A phenylalanine on a strand near the target's N-terminus is the landmark of this site, with acidic loops and a helix close by. The target was a surface-adhesin protein E-like domain-containing protein from Pseudomonadota, and the binder was a nanobody, numbered sequentially along its chain. All structures and binding outcomes here came from computer prediction, and none was measured.

Target sequence: MKLVLFICLFFTSLNLSAESWFKAGVNARGDMFYIDTDNIENENEFVYYHNLIDFAQPTALKARSHISKYKVDCVENKQTWLDYQYYSQHMGKGKRVTESLPVWNHYGSTLNEIRSLTVGSVEYDVMKTACDSVGKDNSLR

Starting nanobody: DVQLQASGGGSVQAGGSLRLSCVASQNIESITFAGWYRQVPGSQRERVALIHNDRTDYAGSVEGRFTISRDNAKNSIYLQMNNLKPEDSAVYYCRARKGRRYWGQGTQVTVSS

A model of the two together, with the target as the first chain:
Amino acid sequence: MKLVLFICLFFTSLNLSAESWFKAGVNARGDMFYIDTDNIENENEFVYYHNLIDFAQPTALKARSHISKYKVDCVENKQTWLDYQYYSQHMGKGKRVTESLPVWNHYGSTLNEIRSLTVGSVEYDVMKTACDSVGKDNSLR
Amino acid sequence: DVQLQASGGGSVQAGGSLRLSCVASQNIESITFAGWYRQVPGSQRERVALIHNDRTDYAGSVEGRFTISRDNAKNSIYLQMNNLKPEDSAVYYCRARKGRRYWGQGTQVTVSS
């Protein structure tokens, strides 16, 4: 119940909030990676954040951007992909686009998959930005 | 709580420069995603420039003209605005996050042709 309500309110906030995105990386394809500075939560030993990917080229189903939610273990540099939504316009704007998850998704192959992130990847840079914002930016000590 | 005091707004002609300052009431070494937003009446507040550690993020409309910086010893965040245009006219707000988000009071910038 509470988790479902939290997710619903969460999606609404992402679509209507002021420009809270901070650019934390870019990949070789020119996709821009942003973190939502207004929605970073530190609960127990985990950090929760949202990543926006602004695609350099539209996807096969004409999505221009993508927002995902992650749960992060900042000590182990592992993150779990909790949720996602594709959008028809840049920066999370326009209509929601229903895409099959995720053979072309840079962050993993299925929801709830845990990935270890490697120093030097754009995904690591985004996660590090979230972790250091709550005082958990350790180079894994 | 952190209190943020913005200053430095005013009226200038197009092509002019202004420097905005935002002073925090507390030590800002742990402050994250500090920066500036702006708002014209009837529009949503928009991101202008943010700074986090060694990284900066500028709105495309101001990149190359505006420079954000911070001075931790003075608990201050600055926005140097060069080559100002009429479309830069807005109320400018400083913002910082230290656990939670804090906003300063606005400072008006007016750029005339």
């Amino acid at each position: 119940m509470k988790l479902v309500l939290f997710i619903c309110l969460f999606f609404t906030s992402l679509n209507l909030s002021a420009e809270s995105w901070f650019k934390a990386g870019v990949n070789a394809r020119g996709d821009m990676f942003y973190i939502d500075t207004d929605n970073i939560e530190n609960e127990n030993e985990f950090v929760y954040y949202h990543n926006l990917i602004d695609f350099a080229q539209p996807t096969a189903l004409k999505a221009r951007s993508h927002i995902s939610k992650y749960k992060v273990d900042c000590v182990e540099n592992k993150q779990t992909w909790l949720d996602y939504q594709y959008y028809s316009q840049h920066m999370g704007k326009g209509k929601r686009v229903t895409e099959s998850l995720p053979v072309w998704n840079h962050y993993g192959s299925t929801l709830n998959e845990i990935r270890s992130l490697t120093v030097g990847s754009v995904e690591y840079d985004v996660m590090k930005t979230a972790c250091d914002s709550v005082g958990k930016d350790n180079s894994l000590r | 709580d952190v209190q943020l005091q913005a200053s430095g707004g005013g009226s200038v002609q197009a092509g002019g420069s202004l420097r905005l300052s935002c002073v925090a009431s507390q030590n800002i070494e742990s402050i994250t995603f500090a920066g500036w937003y702006r708002q014209v009446p009837g529009s949503q507040r928009e991101r202008v420039a943010l700074i986090h550690n060694d990284r900066t993020d500028y709105a495309g409309s101001v990149e190359g003209r505006f420079t954000i910086s911070r001075d931790n010893a003075k608990n201050s965040i600055y926005l140097q605005m060069n080559n100002l245009k009429p479309e830069d006219s807005a109320v400018y707000y400083c913002r910082a996050r230290k656990g939670r988000r804090y906003w300063g009071q606005g400072t008006q910038v007016t750029v005339s042709s």

Each variant was made from the baseline, the best design so far, and compared with it. Mutations always refer to the binder.

## H52R and R97T

H52 in CDR2 lay against the target's F22 and S133, while R97 in CDR3 hydrogen-bonded to the backbone of target I40. The variant ranked far worse and could not be placed reliably. A long, charged arginine may fit poorly where a compact ring sat, and threonine probably could not reach I40.

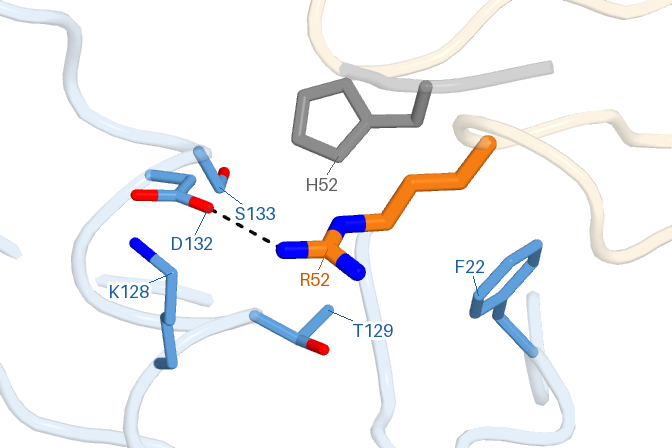
H52R near target F22, D132 and S133, with the old side chain gray, the new one orange and target residues blue. Throughout, dashed lines are the polar contacts of just the one model drawn; the discussion ignores those that don't recur across predictions.

## F33E and R55H

F33 in CDR1 nestled among target F22, I35, T37, I40, T129 and S133, and R55 in CDR2 leaned on F22. Predicted binding was far weaker, with no dependable pose. Placing a carboxylate in largely nonpolar surroundings was a plausible cause, though R55H may have contributed.

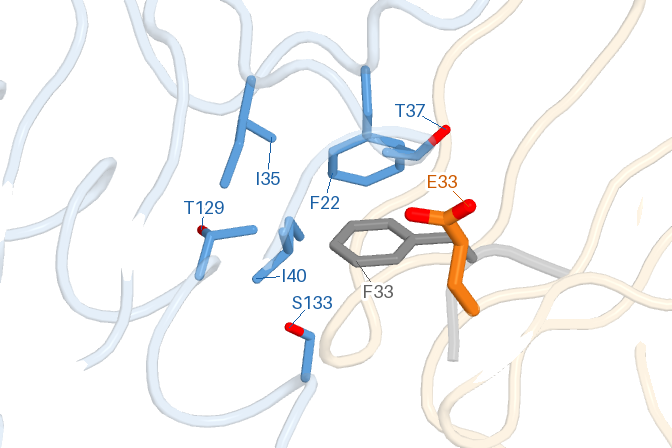
F33E, laid onto the baseline pose, with target F22, I35 and I40.

## L50I and R95K

L50 in CDR2 touched target F22, and R95 in CDR3 made a hydrogen bond to T37 and a salt bridge with D38. This variant ranked about the same, so the baseline stood. I50 still met F22 and K95 still paired with D38, although the T37 bond and F33's contact with I35 disappeared. Preserving hydrophobicity and charge apparently sufficed.

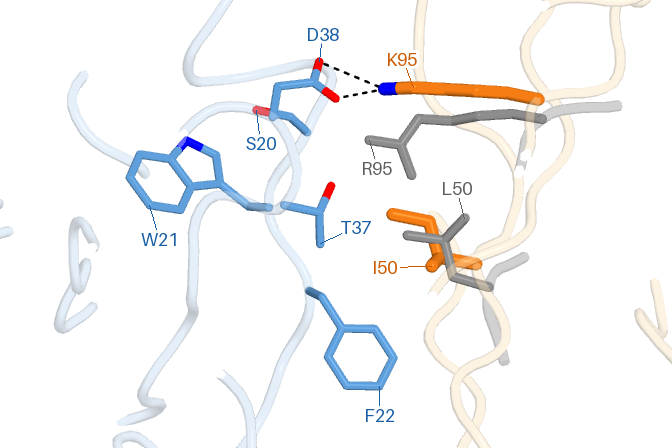
L50I and R95K beside target F22, T37 and D38.

## R97M and R101A

R97 bonded to the target's I40 backbone, and R101, also in CDR3, rested against D38 in a salt bridge. Replacing both ranked far worse and left the binder's position uncertain. Neither new side chain carries a charge or donates hydrogen bonds, which probably loosened the hold on this acidic loop.

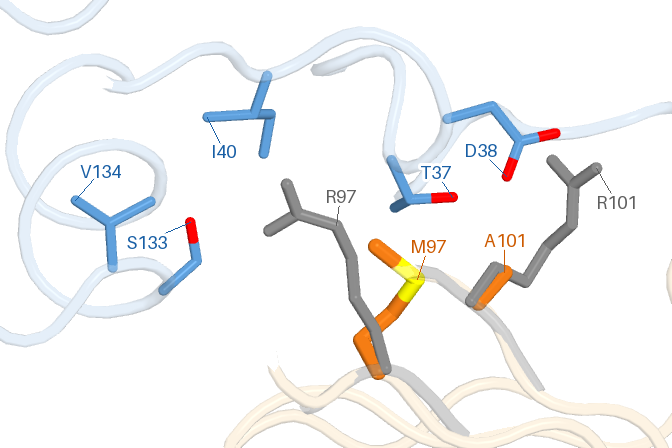
R97M and R101A, laid onto the baseline pose, near target T37, D38 and I40.

## F33L and R97V

These mutations replaced the ring between target F22 and I40 and the arginine that reached the I40 backbone. The variant was predicted to bind more weakly, and no trustworthy pose emerged. Leucine is hydrophobic but may fill the space less well than a flat ring, while valine's side chain cannot hydrogen-bond.

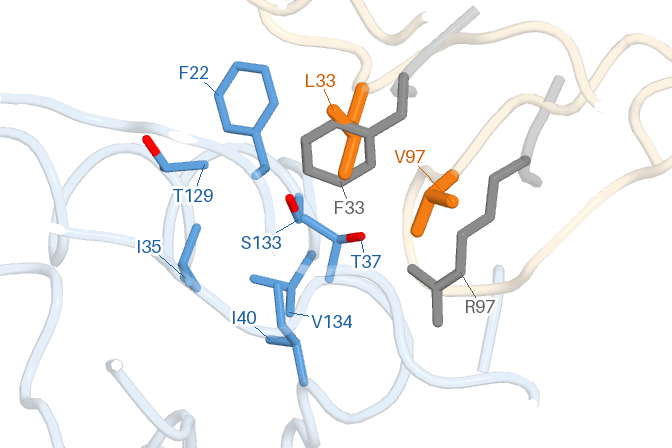
F33L and R97V with target F22, T37, I40 and S133.

## L50G and R101H

L50 had covered part of target F22, and R101 had paired with D38. The result ranked far worse, without a credible docked arrangement. Glycine leaves no side chain to meet F22, and histidine is shorter than arginine and mostly neutral, so either loss could have been responsible.

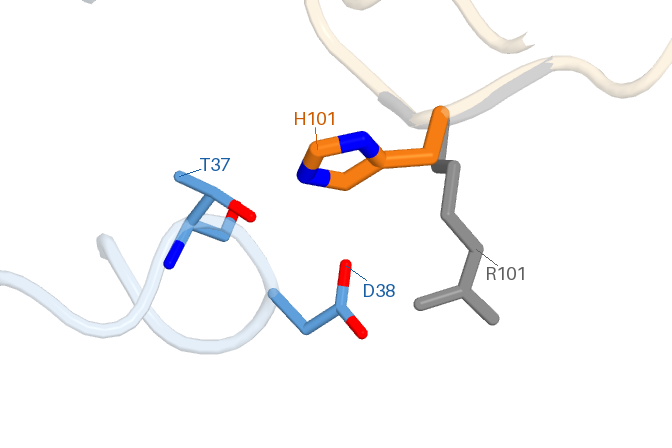
R101H, laid onto the baseline pose, near target T37 and D38.

## D57A and R95W

D57 in CDR2 touched target F22 and K23 and hydrogen-bonded to the K23 backbone, while R95 engaged T37 and D38. Binding was predicted to be far weaker, and the pose was unresolved. Alanine may have given up a useful anchor on the strand, or bulky tryptophan may have crowded the loop.

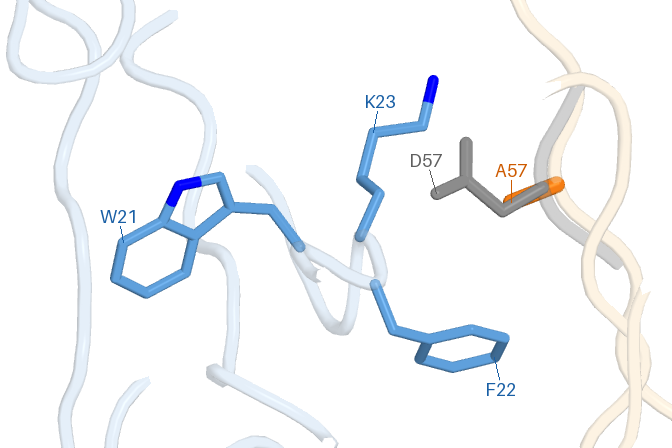
D57A, laid onto the baseline pose, beside target W21, F22 and K23.

## T32Y and F33L

In CDR1, T32 contacted target S133, and F33 lay between the strand and the helix. The pair ranked worse and gave no reliable placement. Sharing F33L with an earlier weaker variant cast suspicion on leucine, although tyrosine might also have been too large beside the helix.

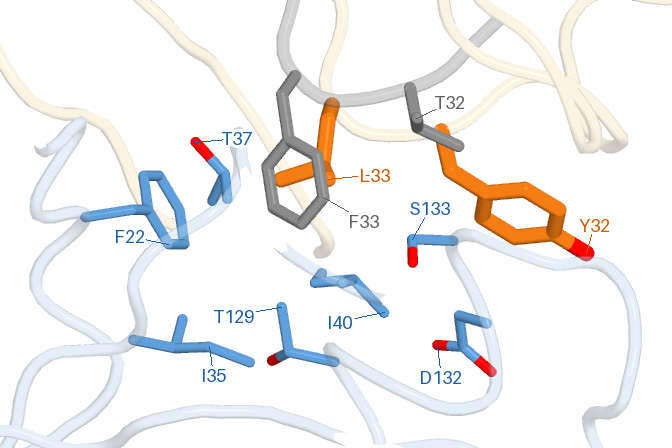
T32Y and F33L with target F22, T129, D132 and S133.

## N53K and R95A

N53 in CDR2 only grazed target D132, whereas R95 bonded to T37 and D38. This variant ranked far better and became the baseline.

K53 lay against target D132 and L140, A95 made no lasting contact, and the pose shifted. R97 left the I40 backbone to touch T37 and form a salt bridge with D38. R101 lay less closely against D38 but kept its salt bridge and gained a hydrogen bond to the E19 backbone. Framework R47 lost its bond to the target's W21 backbone.

Lysine plausibly suited the acidic helix surface, and the small alanine may have let R97 take over at D38. Neither mutation was tested alone, so the credit could not be divided.

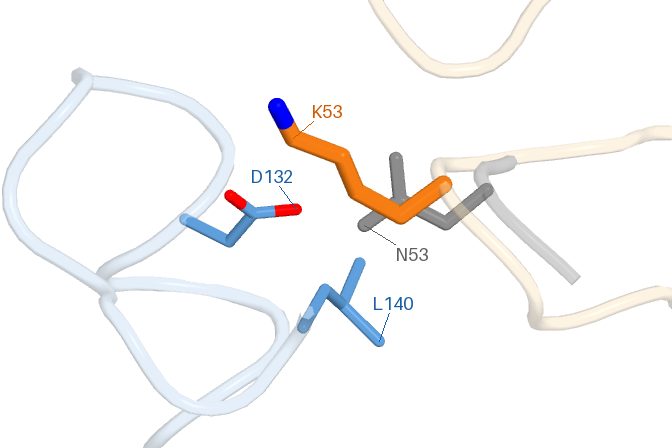
N53K beside target D132 and L140.

## F33W and I51L

F33 still sat amid the target's F22, I40 and their neighbours, while I51 in CDR2 merely brushed F22. The variant was predicted to bind far more weakly and had no well-defined pose. Tryptophan may have overfilled the space, though leucine could also have disturbed CDR2.

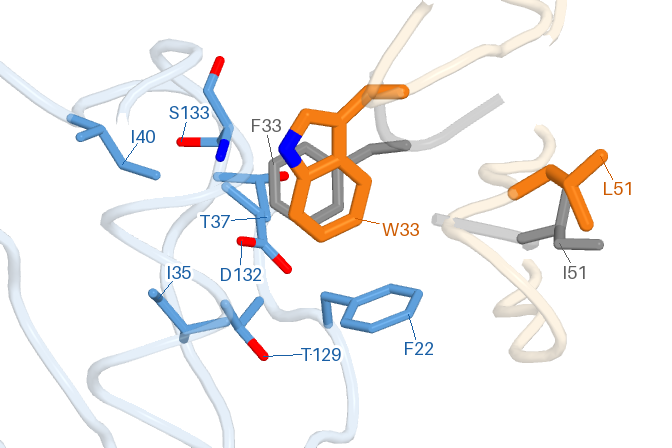
F33W and I51L with target F22, I35, I40 and S133.

## D54N and R101S

D54 in CDR2 had no regular target partner, whereas R101 linked the target's E19 backbone and D38. The ranking was far worse, and the model could not settle on a pose. Serine's inability to span those residues seemed the likelier cause, though D54 might have shaped its own loop.

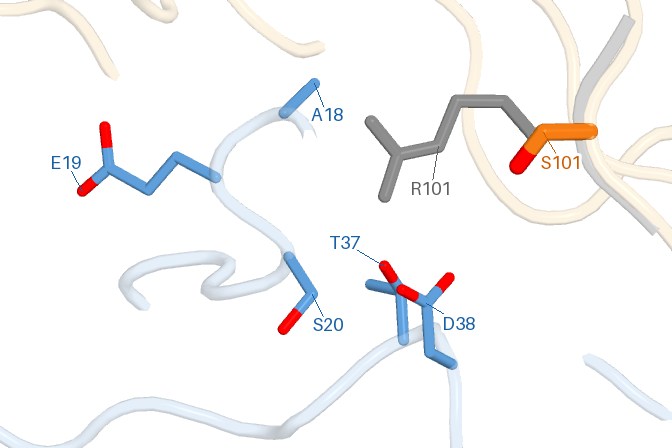
R101S, laid onto the baseline pose, near target E19 and D38.

## F33Y and K53N

F33 occupied its hollow beside target F22, and K53 touched D132 and L140. Adding a hydroxyl to one and reverting the other ranked far worse, leaving the docking in doubt. The hydroxyl may have lacked room or a partner, and asparagine probably surrendered lysine's reach along the helix.

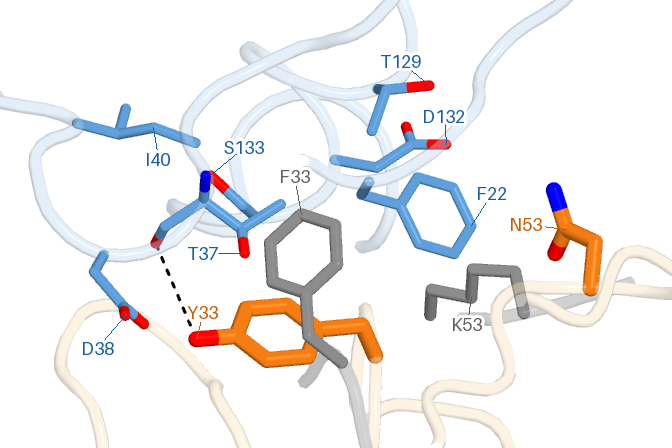
F33Y and K53N with target F22, I40, D132 and S133.

## F33Y and R101G

Here the same ring substitution accompanied removal of the arginine joining target E19 and D38. Far weaker binding was predicted, with no convincing pose. Keeping K53 was thus not enough, but tyrosine could not be blamed alone, since glycine eliminated the charge facing D38.

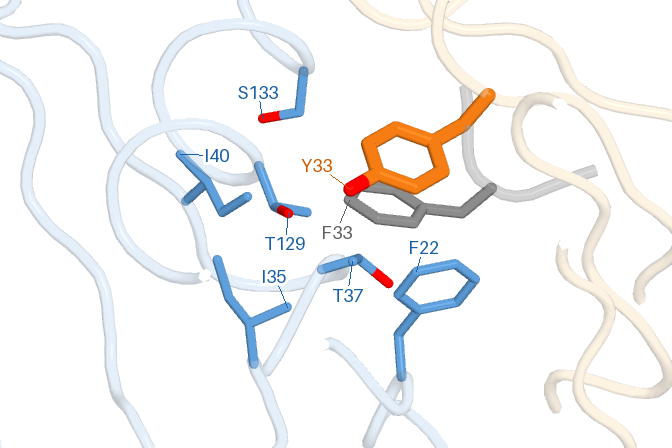
F33Y among target F22, I35, T37 and I40.

## F33L and R55K

Both old residues touched target F22, and R55 by now also hydrogen-bonded to T129. This combination ranked far worse and could not be positioned with confidence. Leucine may again have fitted poorly, while lysine keeps the charge but lacks arginine's flat guanidinium group for lying against a ring.

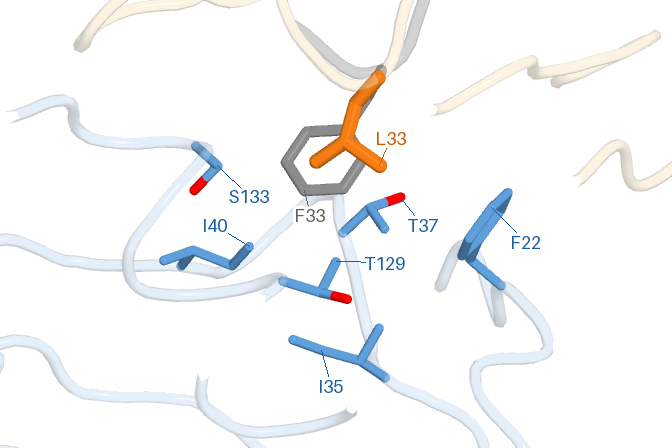
F33L among target F22, I40, T129 and S133.

## T56I and K98R

T56 in CDR2 scarcely reached target K23, and K98 in CDR3 had no consistent contact. The variant was predicted to bind more tightly and was carried forward as the baseline. Neither new residue held onto the target. In the framework, Q44 gained contact with target E19 and the R47 backbone hydrogen-bonded to it, while Y37 lost its bond to the E19 backbone. The contacts did not explain how the mutations helped.

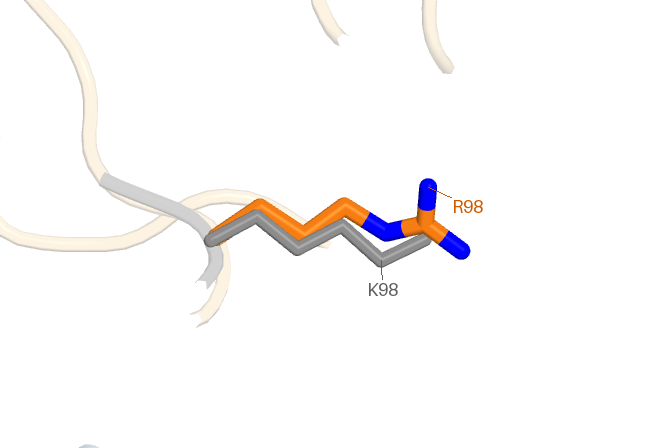
K98R, with no target residue close enough to be drawn.

## E29S and G99N

Neither E29 in CDR1 nor G99 in CDR3 engaged the target consistently. Changing them ranked worse. The replacements made no persistent contacts either, so the interface offered no explanation, although losing glycine may have restricted the shape of CDR3.

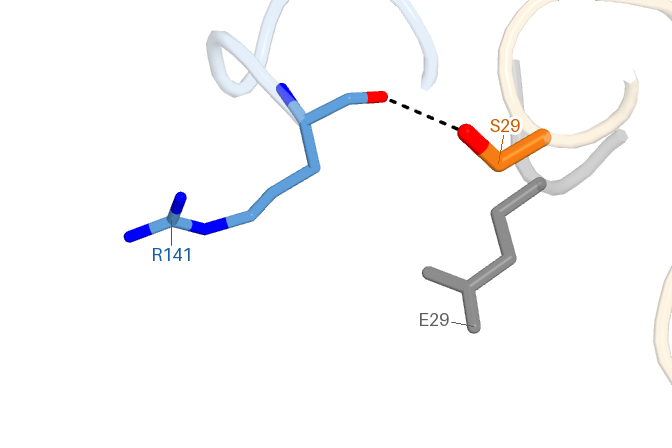
E29S with target R141.

## What the target wanted

The best design carried N53K, T56I, R95A and K98R. It ranked far better than the start, with a moderately confident predicted interface.

Final nanobody: DVQLQASGGGSVQAGGSLRLSCVASQNIESITFAGWYRQVPGSQRERVALIHKDRIDYAGSVEGRFTISRDNAKNSIYLQMNNLKPEDSAVYYCAARRGRRYWGQGTQVTVSS

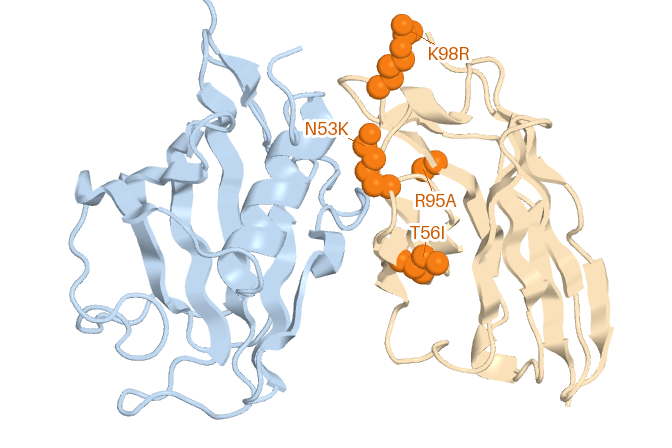
The final complex, with the target pale blue, the binder pale orange and side chains that differ from the start as orange spheres.

The predictions favored surrounding target F22 with binder F33, L50, H52, R55 and D57, the last also bonding to the K23 backbone. Position 33 appeared to need phenylalanine: every variant with glutamate, leucine, tryptophan or tyrosine there ranked worse, though each carried a second mutation. Position 50 accepted isoleucine in an otherwise conservative variant.

Around this core, the predictions favored long, positive side chains facing the target's acids. K53 and R55 met D132, R97 and R101 paired with D38, and R47 paired with E19. Framework Q44, R45 and W103 added contacts along the target's S17 to E19 loop. More positive charge was not always better, since alanine at 95, together with K53, was preferred to arginine.

The changes to avoid, on these predictions, were replacing F33, shortening or neutralizing R97 or R101, and stripping away the side chains around target F22. Residues without target contacts also called for care, because mutating them moved the ranking in both directions.